# Tuning a minibinder against a Pseudomonas thioesterase

The surface that the binder covered, on a thioesterase from an unclassified Pseudomonas, was made of an exposed strand, a neighbouring helix and several flanking loops. The binder, a 90-residue miniprotein, laid one of its own strands along the target's strand and rested a helix beside it. Nothing was measured at the bench: every structure and outcome here is a computational prediction.

Target sequence: MDRNTFTPEQIIEASEALIHRRPIIVRRQVRWGDCDPAQVVYTPRFAEYAVAAAAFFFDDVFGKAFIARRADKSFGYPLRALSFEFEKSLTPHELFDMRVEVSAIRSRTFELTITGLRLDGEVAFRCLFVPICIAVDERRALPLPAEVRTALEEYMAECTTA

Starting binder sequence: NEEDSSFLILEIRLKKDKDDGSLELEAEVAKPGGEPFSITIRMPSENRVSVEISDADISFEEIRQLLSVLLEFEERAKIRFNPEEEEEEQ

A model of the two together, with the target as the first chain:
Amino acid sequence: MDRNTFTPEQIIEASEALIHRRPIIVRRQVRWGDCDPAQVVYTPRFAEYAVAAAAFFFDDVFGKAFIARRADKSFGYPLRALSFEFEKSLTPHELFDMRVEVSAIRSRTFELTITGLRLDGEVAFRCLFVPICIAVDERRALPLPAEVRTALEEYMAECTTA
Amino acid sequence: NEEDSSFLILEIRLKKDKDDGSLELEAEVAKPGGEPFSITIRMPSENRVSVEISDADISFEEIRQLLSVLLEFEERAKIRFNPEEEEEEQ
């Protein structure tokens, strides 16, 4: 079953869902367990949110080929780095969106900009998310395969026509 | 549970700067039977976070689980901190 759009009720039950594909937008509900005693999201939990949004991106853009490469261990795209800048707090039960955009394609890495948006349109955070291509058996960085580069370029092009 | 048994934490170092509140968590970890890799979580200020991971064959779902474990540890330490009394317990 593909991860098409969900109603708000379905999102609450699942905590996160893909609601748009170009660009990828993931809607998530803040859980009480994500929050500190001041009833705002504990700041490092945002890293988990970003990783989840990136996973939706990878599943949609690369699909079964990404999963198959993990299984045969020929190539991997582990996270090298991420960084956040936070602008607004999120509170328990709040719904928010994470929009995933490709912001750079380099030799061995690429960069996703993941923007956290409150439903009123305010930016809650911006995340730079940097996967790297490795040869799994050798644990060595490799140039991005041509089909991966093409998929990223097509995603960027499709996002600008929306 | 199975998620907790997915990683061996070989070394962990947690430090909080008393002057500016910045946090650093450095860990050396491995999957069972796998080679060690490192992960560093920094909070240079309350509104910024960075994570760096050495080259490792690790899926995004595995990274999500690892981050959850490491952040839960740091969060519980923060909740229990009196800054001078508990910093050295682990």

At the start, binder residues N47, V49, V51 and I53 made backbone hydrogen bonds with target F86, F84, L82 and R80, respectively. On the binder's helix, F60 sat among hydrophobic target residues and R64 paired with target E16. Each trial was compared with the baseline, meaning the best design up to that point. Mutations always refer to the binder.

## The pairing strand and its flanking loops

Trial 1 made A56P in the loop between the binder's pairing strand and its helix. The alanine had only brushed target P78, I134 and R139. The predicted affinity class for A56P was compromised, and the model could not place the variant on the target with confidence. Proline restricts backbone angles and has no amide hydrogen, so it may have distorted the loop. The baseline was kept.

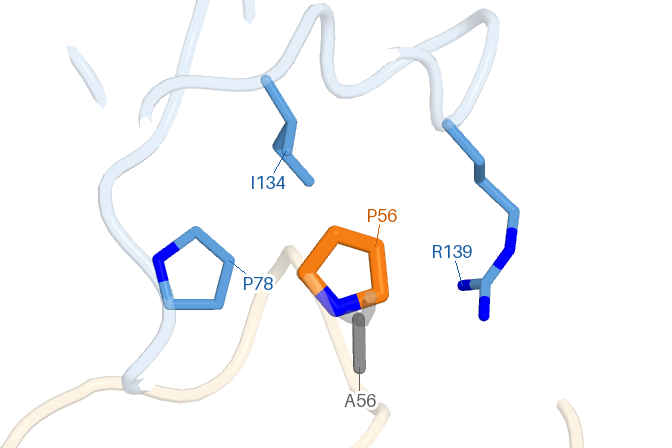
A56P beside target P78, I134 and R139, with the old side chain in gray, the new one in orange and the target's residues in blue. Only one of the repeated predictions is pictured each time, with dashes for its possible hydrogen bonds; the discussion ignores those that don't recur across predictions.

Trial 2 combined E46K+D57S, both in loops. Binder E46 had grazed target T43 and F86, while binder D57 had formed a salt bridge with target R70 and leaned on V136. What E46K+D57S did, basically, was leave predicted binding as it was. The new lysine just reached target F86, the serine lay loosely near target P78 and R139, and binder N47 stopped packing against F86. The R70 salt bridge therefore looked dispensable, although one mutation could have offset the other. Neither was carried forward.

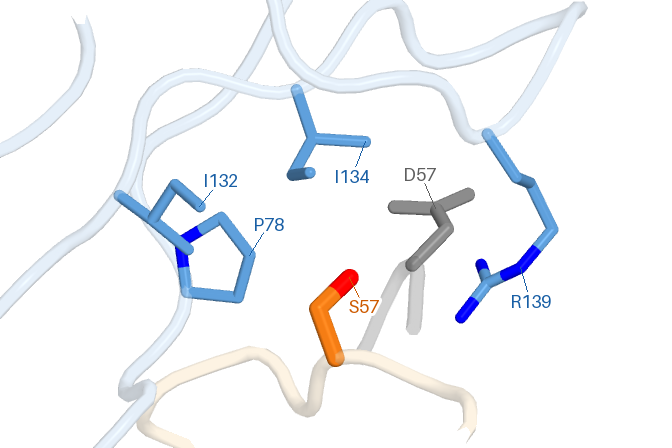
D57S near target P78, I132, I134 and R139, with the old binder laid onto the new pose.

Trial 3 made R48H on the pairing strand, where the arginine had rested against target E85. With R48H in place, the binder was predicted to bind the target much as before. Histidine also lay against E85, while packing was lost between binder N47 and target F86 and between binder I63 and target L79. A full positive charge did not seem necessary here, despite the acidic neighbour. The baseline kept its arginine.

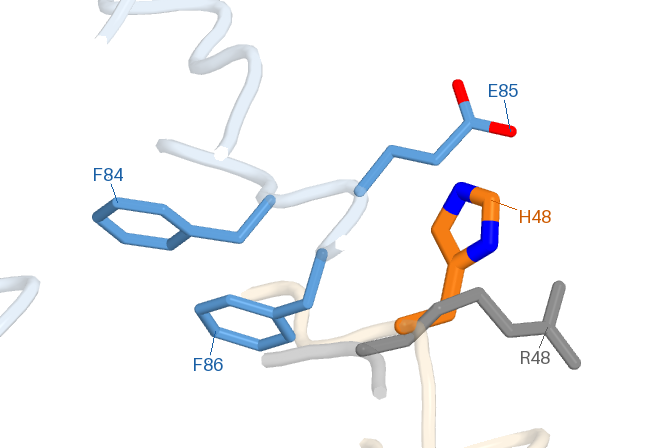
R48H alongside target F84, E85 and F86.

Trial 4 made I53V at the far end of that strand. The isoleucine had packed against target L79, and its backbone had hydrogen-bonded to target R80. With I53V, the binder was expected to bind more tightly. Valine kept the backbone bond, but both it and binder I63 lost touch with L79. Further away, binder V49, L67 and L71 gained contacts with target P44, E48 and R45, respectively. Removing a methyl group while keeping a branched, strand-favouring side chain may have let the binder settle closer to the target's helix. I53V joined the baseline.

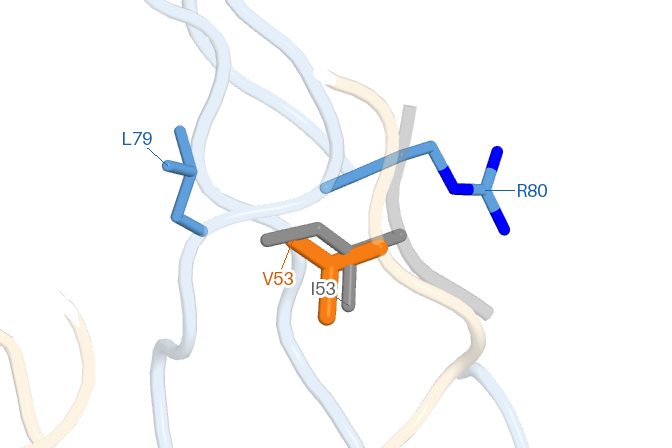
I53V next to target L79 and R80.

## The binder's helix and the loop leading into it

Trial 5 made R64E. The arginine had formed a salt bridge with target E16 and packed against target V51 and A52, while lying near the like-charged target R28. My read on R64E, from the prediction, was a large loss in affinity. No reliable bound arrangement emerged. Glutamate might in principle have suited R28, but it probably turned attraction to E16 into repulsion, and it offered a shorter chain for packing. The mutation was discarded.

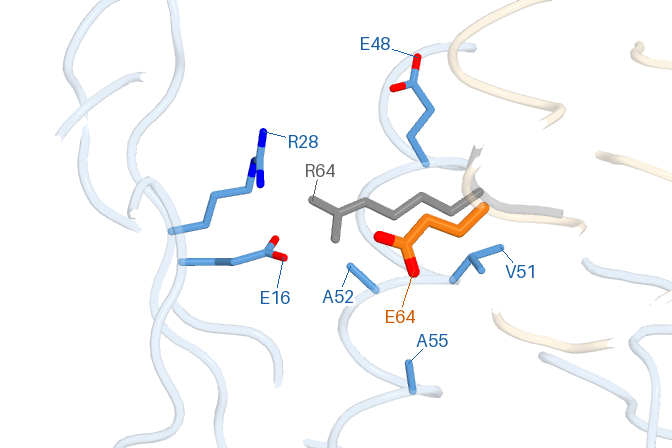
R64E among target E16, R28, E48, V51, A52 and A55, with the variant laid onto the earlier design's pose.

Trial 6 made E75Q further along the helix. In the baseline, this glutamate had formed a salt bridge with target R45. The computed affinity class for E75Q was essentially unaltered. Glutamine hydrogen-bonded to R45 and lay against target Y42, so a neutral polar group apparently served about as well as the charge. The baseline retained E75.

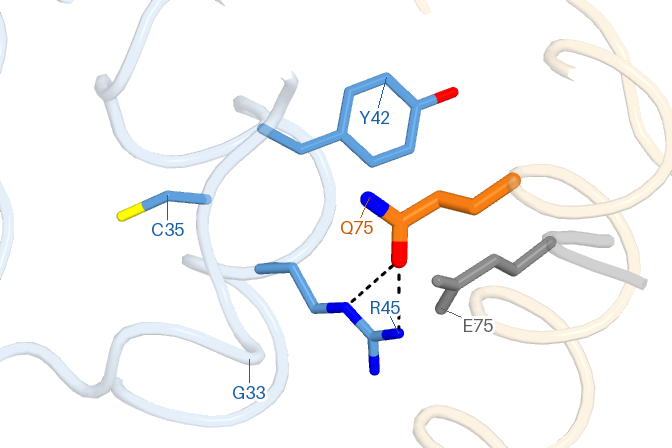
E75Q with target G33, C35, Y42 and R45.

Trial 7 made I58L in the loop just before the helix, where the isoleucine had made only glancing contact with target P78. What I58L did in the model was reduce binding. Leucine grazed P78 in the same way, and binder N47 regained its packing against target F86. The contacts did not explain the loss, and the mutation was dropped.

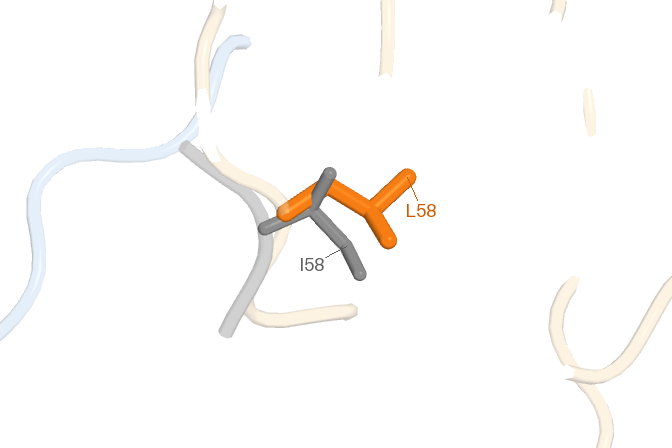
I58L, with no target residue close enough to be drawn.

## Along the strand and around the rim

Trial 8 combined E46S+V53A. Binder E46 had lightly touched target T43 and F86, and binder V53 had made the backbone bond to target R80. Carrying E46S+V53A, the binder was predicted to bind the target far less readily. The model found no convincing way to dock it. Alanine favours strands less than valine does and fills less space, so position 53 may have a best size near valine's. The serine could also have contributed, since neither mutation was tried alone. Both were rejected.

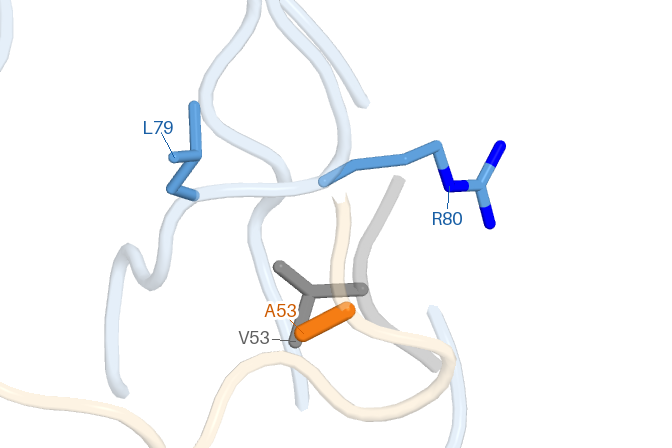
V53A near target L79 and R80, with the variant laid onto the earlier design's pose.

Trial 9 made P36E in a binder loop whose backbone had hydrogen-bonded to target R139 at this position. With P36E, the binder was expected to bind much less tightly, and its placement became uncertain. A glutamate near an arginine looks attractive on paper, but the existing bond came from the backbone, and proline's rigidity may have held it in position. The proline stayed.

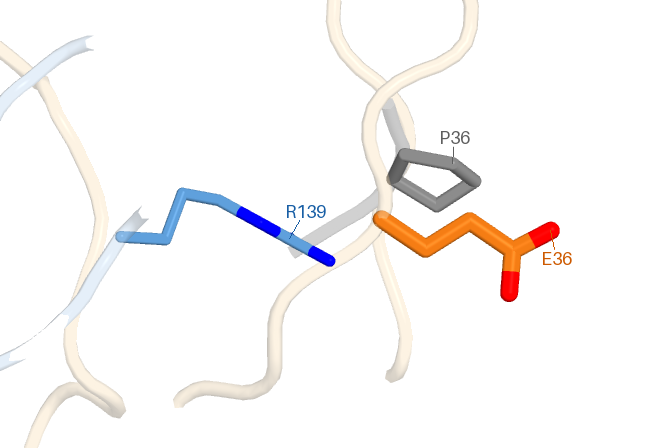
P36E beside target R139.

Trial 10 made E52D on the pairing strand, where the glutamate had only skimmed target R80 and A81. My read on the modelled E52D was a steep drop in affinity. There was no trustworthy complex to inspect. Aspartate keeps the charge but is shorter and a poor strand former, so it may have unsettled a stretch that pairs with the target through its backbone. The baseline stood.

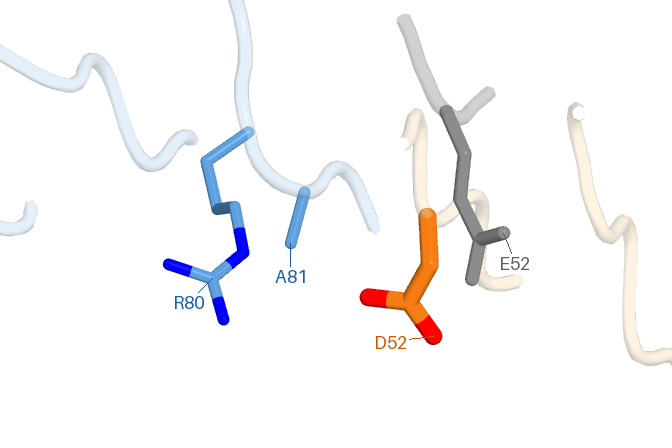
E52D opposite target R80 and A81.

Trial 11 combined K16L+L71S. Binder K16, on the first strand, had made no consistent contact with the target, whereas binder L71, on the helix, had packed against target P44 and R45. The predicted affinity class for K16L+L71S was severely compromised, with no dependable binding mode. Replacing a hydrophobic interface residue with a small polar one was the more obvious suspect, but an effect of K16L on the binder's fold could not be excluded. Neither was kept.

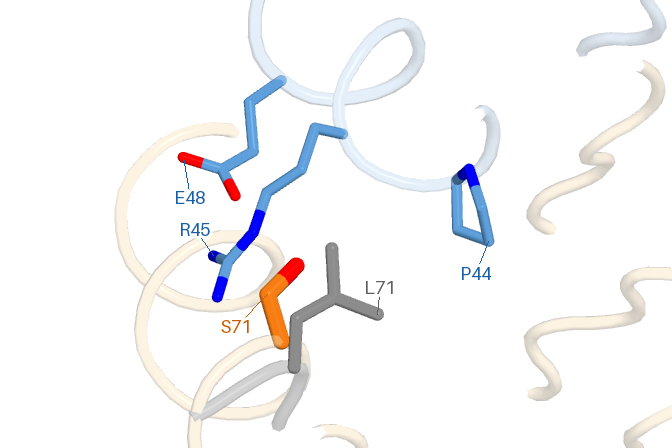
L71S near target P44, R45 and E48, with the variant laid onto the earlier design's pose.

## Hydrophobic side chains facing the target's strand and helix

Trial 12 made V49L. The valine had nestled among target T43, P44, F84 and F86 and shared backbone hydrogen bonding with F84. What V49L did, according to the prediction, was boost binding. Leucine preserved the backbone pairing and the contacts with P44, F84 and F86, but gave up T43. Since it gained no new partner, the benefit may have come from a longer side chain filling this largely nonpolar pocket more snugly. V49L entered the baseline alongside I53V.

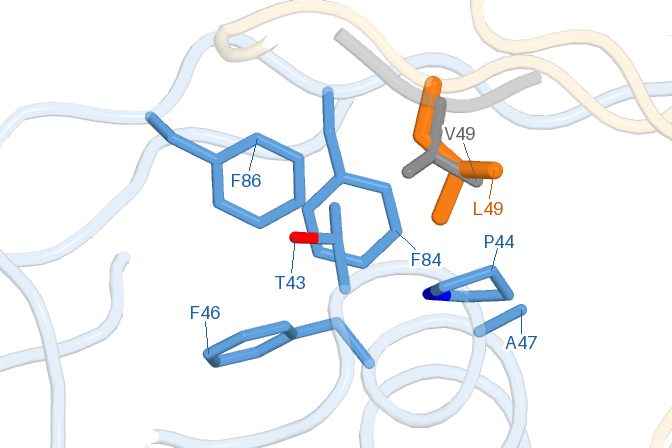
V49L among target T43, P44, F46, A47, F84 and F86.

Trial 13 made V51I, two residues along. Binder V51 had met target L82 through both backbone hydrogen bonding and packing. The binder bearing V51I was computed to bind the target less readily. Isoleucine kept both interactions, so the contacts gave no clear reason. Perhaps the extra methyl group crowded a space that valine already filled. The valine remained.

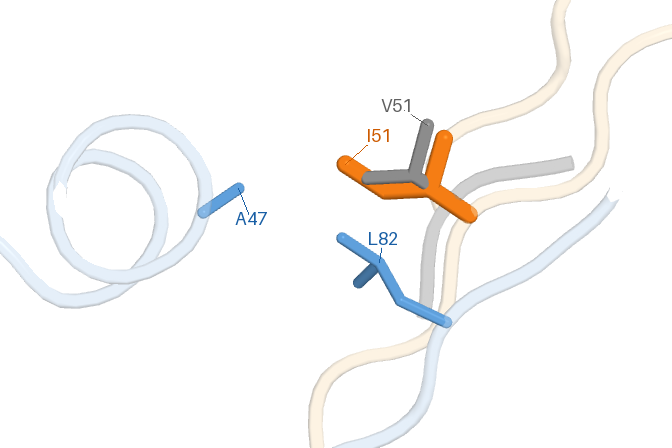
V51I beside target A47 and L82.

Trial 14 combined K16R+L67A. In this baseline, binder K16 had just reached target Y42, and binder L67 had lain against target A47 and E48. With K16R+L67A, the binder was expected to bind far less tightly, and the model could not settle on a position for it. Alanine would probably leave a gap between the two helices. However, both trials that shortened a helix leucine also changed K16, so the blame could not be assigned. The pair was set aside.

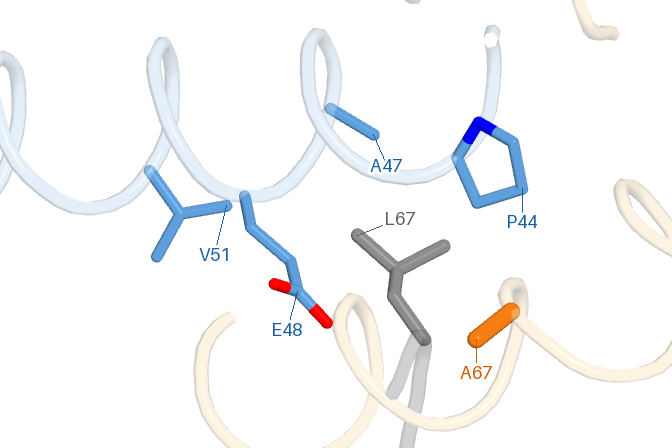
L67A facing target P44, A47, E48 and V51.

## Residues around target R139

Trial 15 made F37M at the start of a binder strand, where the phenylalanine had made only marginal contact with target R139. My read on F37M was a large predicted loss in affinity. The variant could not be docked with any certainty. So faint a contact hardly accounted for that, and the aromatic ring may instead have supported the binder's own fold near P36. The baseline was unchanged.

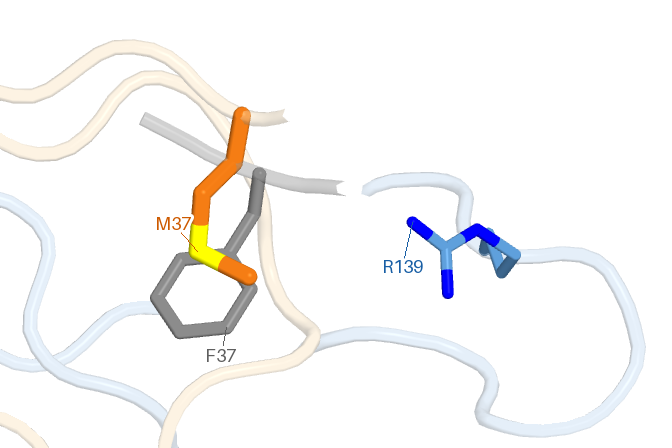
F37M near target R139.

Trial 16 combined E35L+S50E. Binder E35, which had formed a salt bridge with target R139 in the starting design, had only a backbone hydrogen bond to it in the baseline. Binder S50 had rested on target S83. The predicted affinity class for E35L+S50E was improved. Leucine kept the backbone bond and also packed against R139, while the new glutamate only brushed target L82 and S83. Binder R48 gained a hydrogen bond to the backbone of target F84, and binder D55 lost its backbone bond to R139. Arginine's long side chain can make a good surface for leucine, which may explain the gain, but the two mutations were not separated. Both were carried forward.

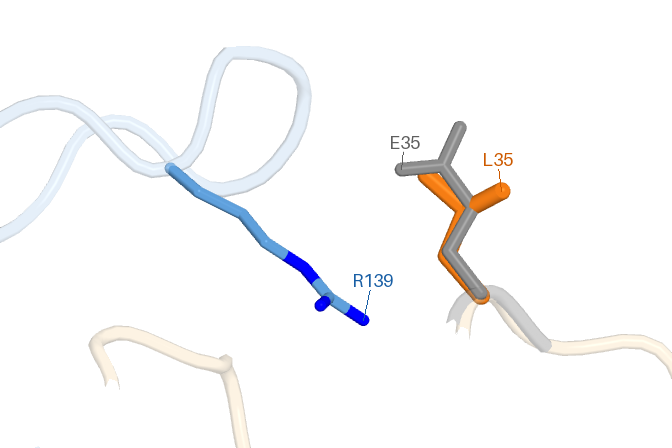
E35L beside target R139.

## What the target wanted from a binder

The best design overall carried E35L+V49L+S50E+I53V. It was predicted to bind far better than the starting design, with a confidently modelled interface.

Final binder sequence: NEEDSSFLILEIRLKKDKDDGSLELEAEVAKPGGLPFSITIRMPSENRLEVEVSDADISFEEIRQLLSVLLEFEERAKIRFNPEEEEEEQ

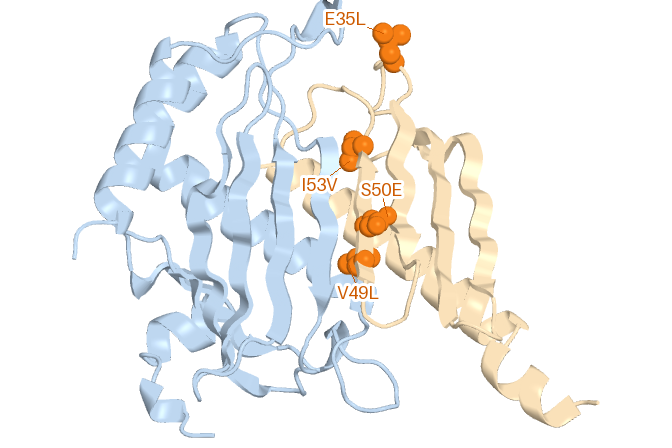
The whole final complex, with the target in pale blue, the binder in pale orange and the side chains that differ from the start as orange spheres.

The predictions favored an intact binder strand paired with the target's backbone from R80 to F86. Size mattered at each hydrophobic position: leucine at binder 49 against target P44, A47, F84 and F86, and valine rather than isoleucine at binder 51 and 53.

On the binder's helix, they favored arginine at 64, facing target E16. The final model also kept binder L67 and L71 against the target's helix, although neither was mutated alone. Binder F60 lay among target V51, A54, A55, F58, L79 and F129, but was never varied. Near target R139, the favored loop had binder P36 and F37, with leucine at 35 supported only together with glutamate at 50. Binder positions 48 and 75 tolerated other polar side chains.

The changes to avoid, by these predictions, were reversing the binder's charge at 64, putting aspartate at 52 or proline at 56, and replacing P36 or F37 with more flexible residues. Even the mild-looking I58L was disfavored, so a residue with little target contact was not necessarily free to change.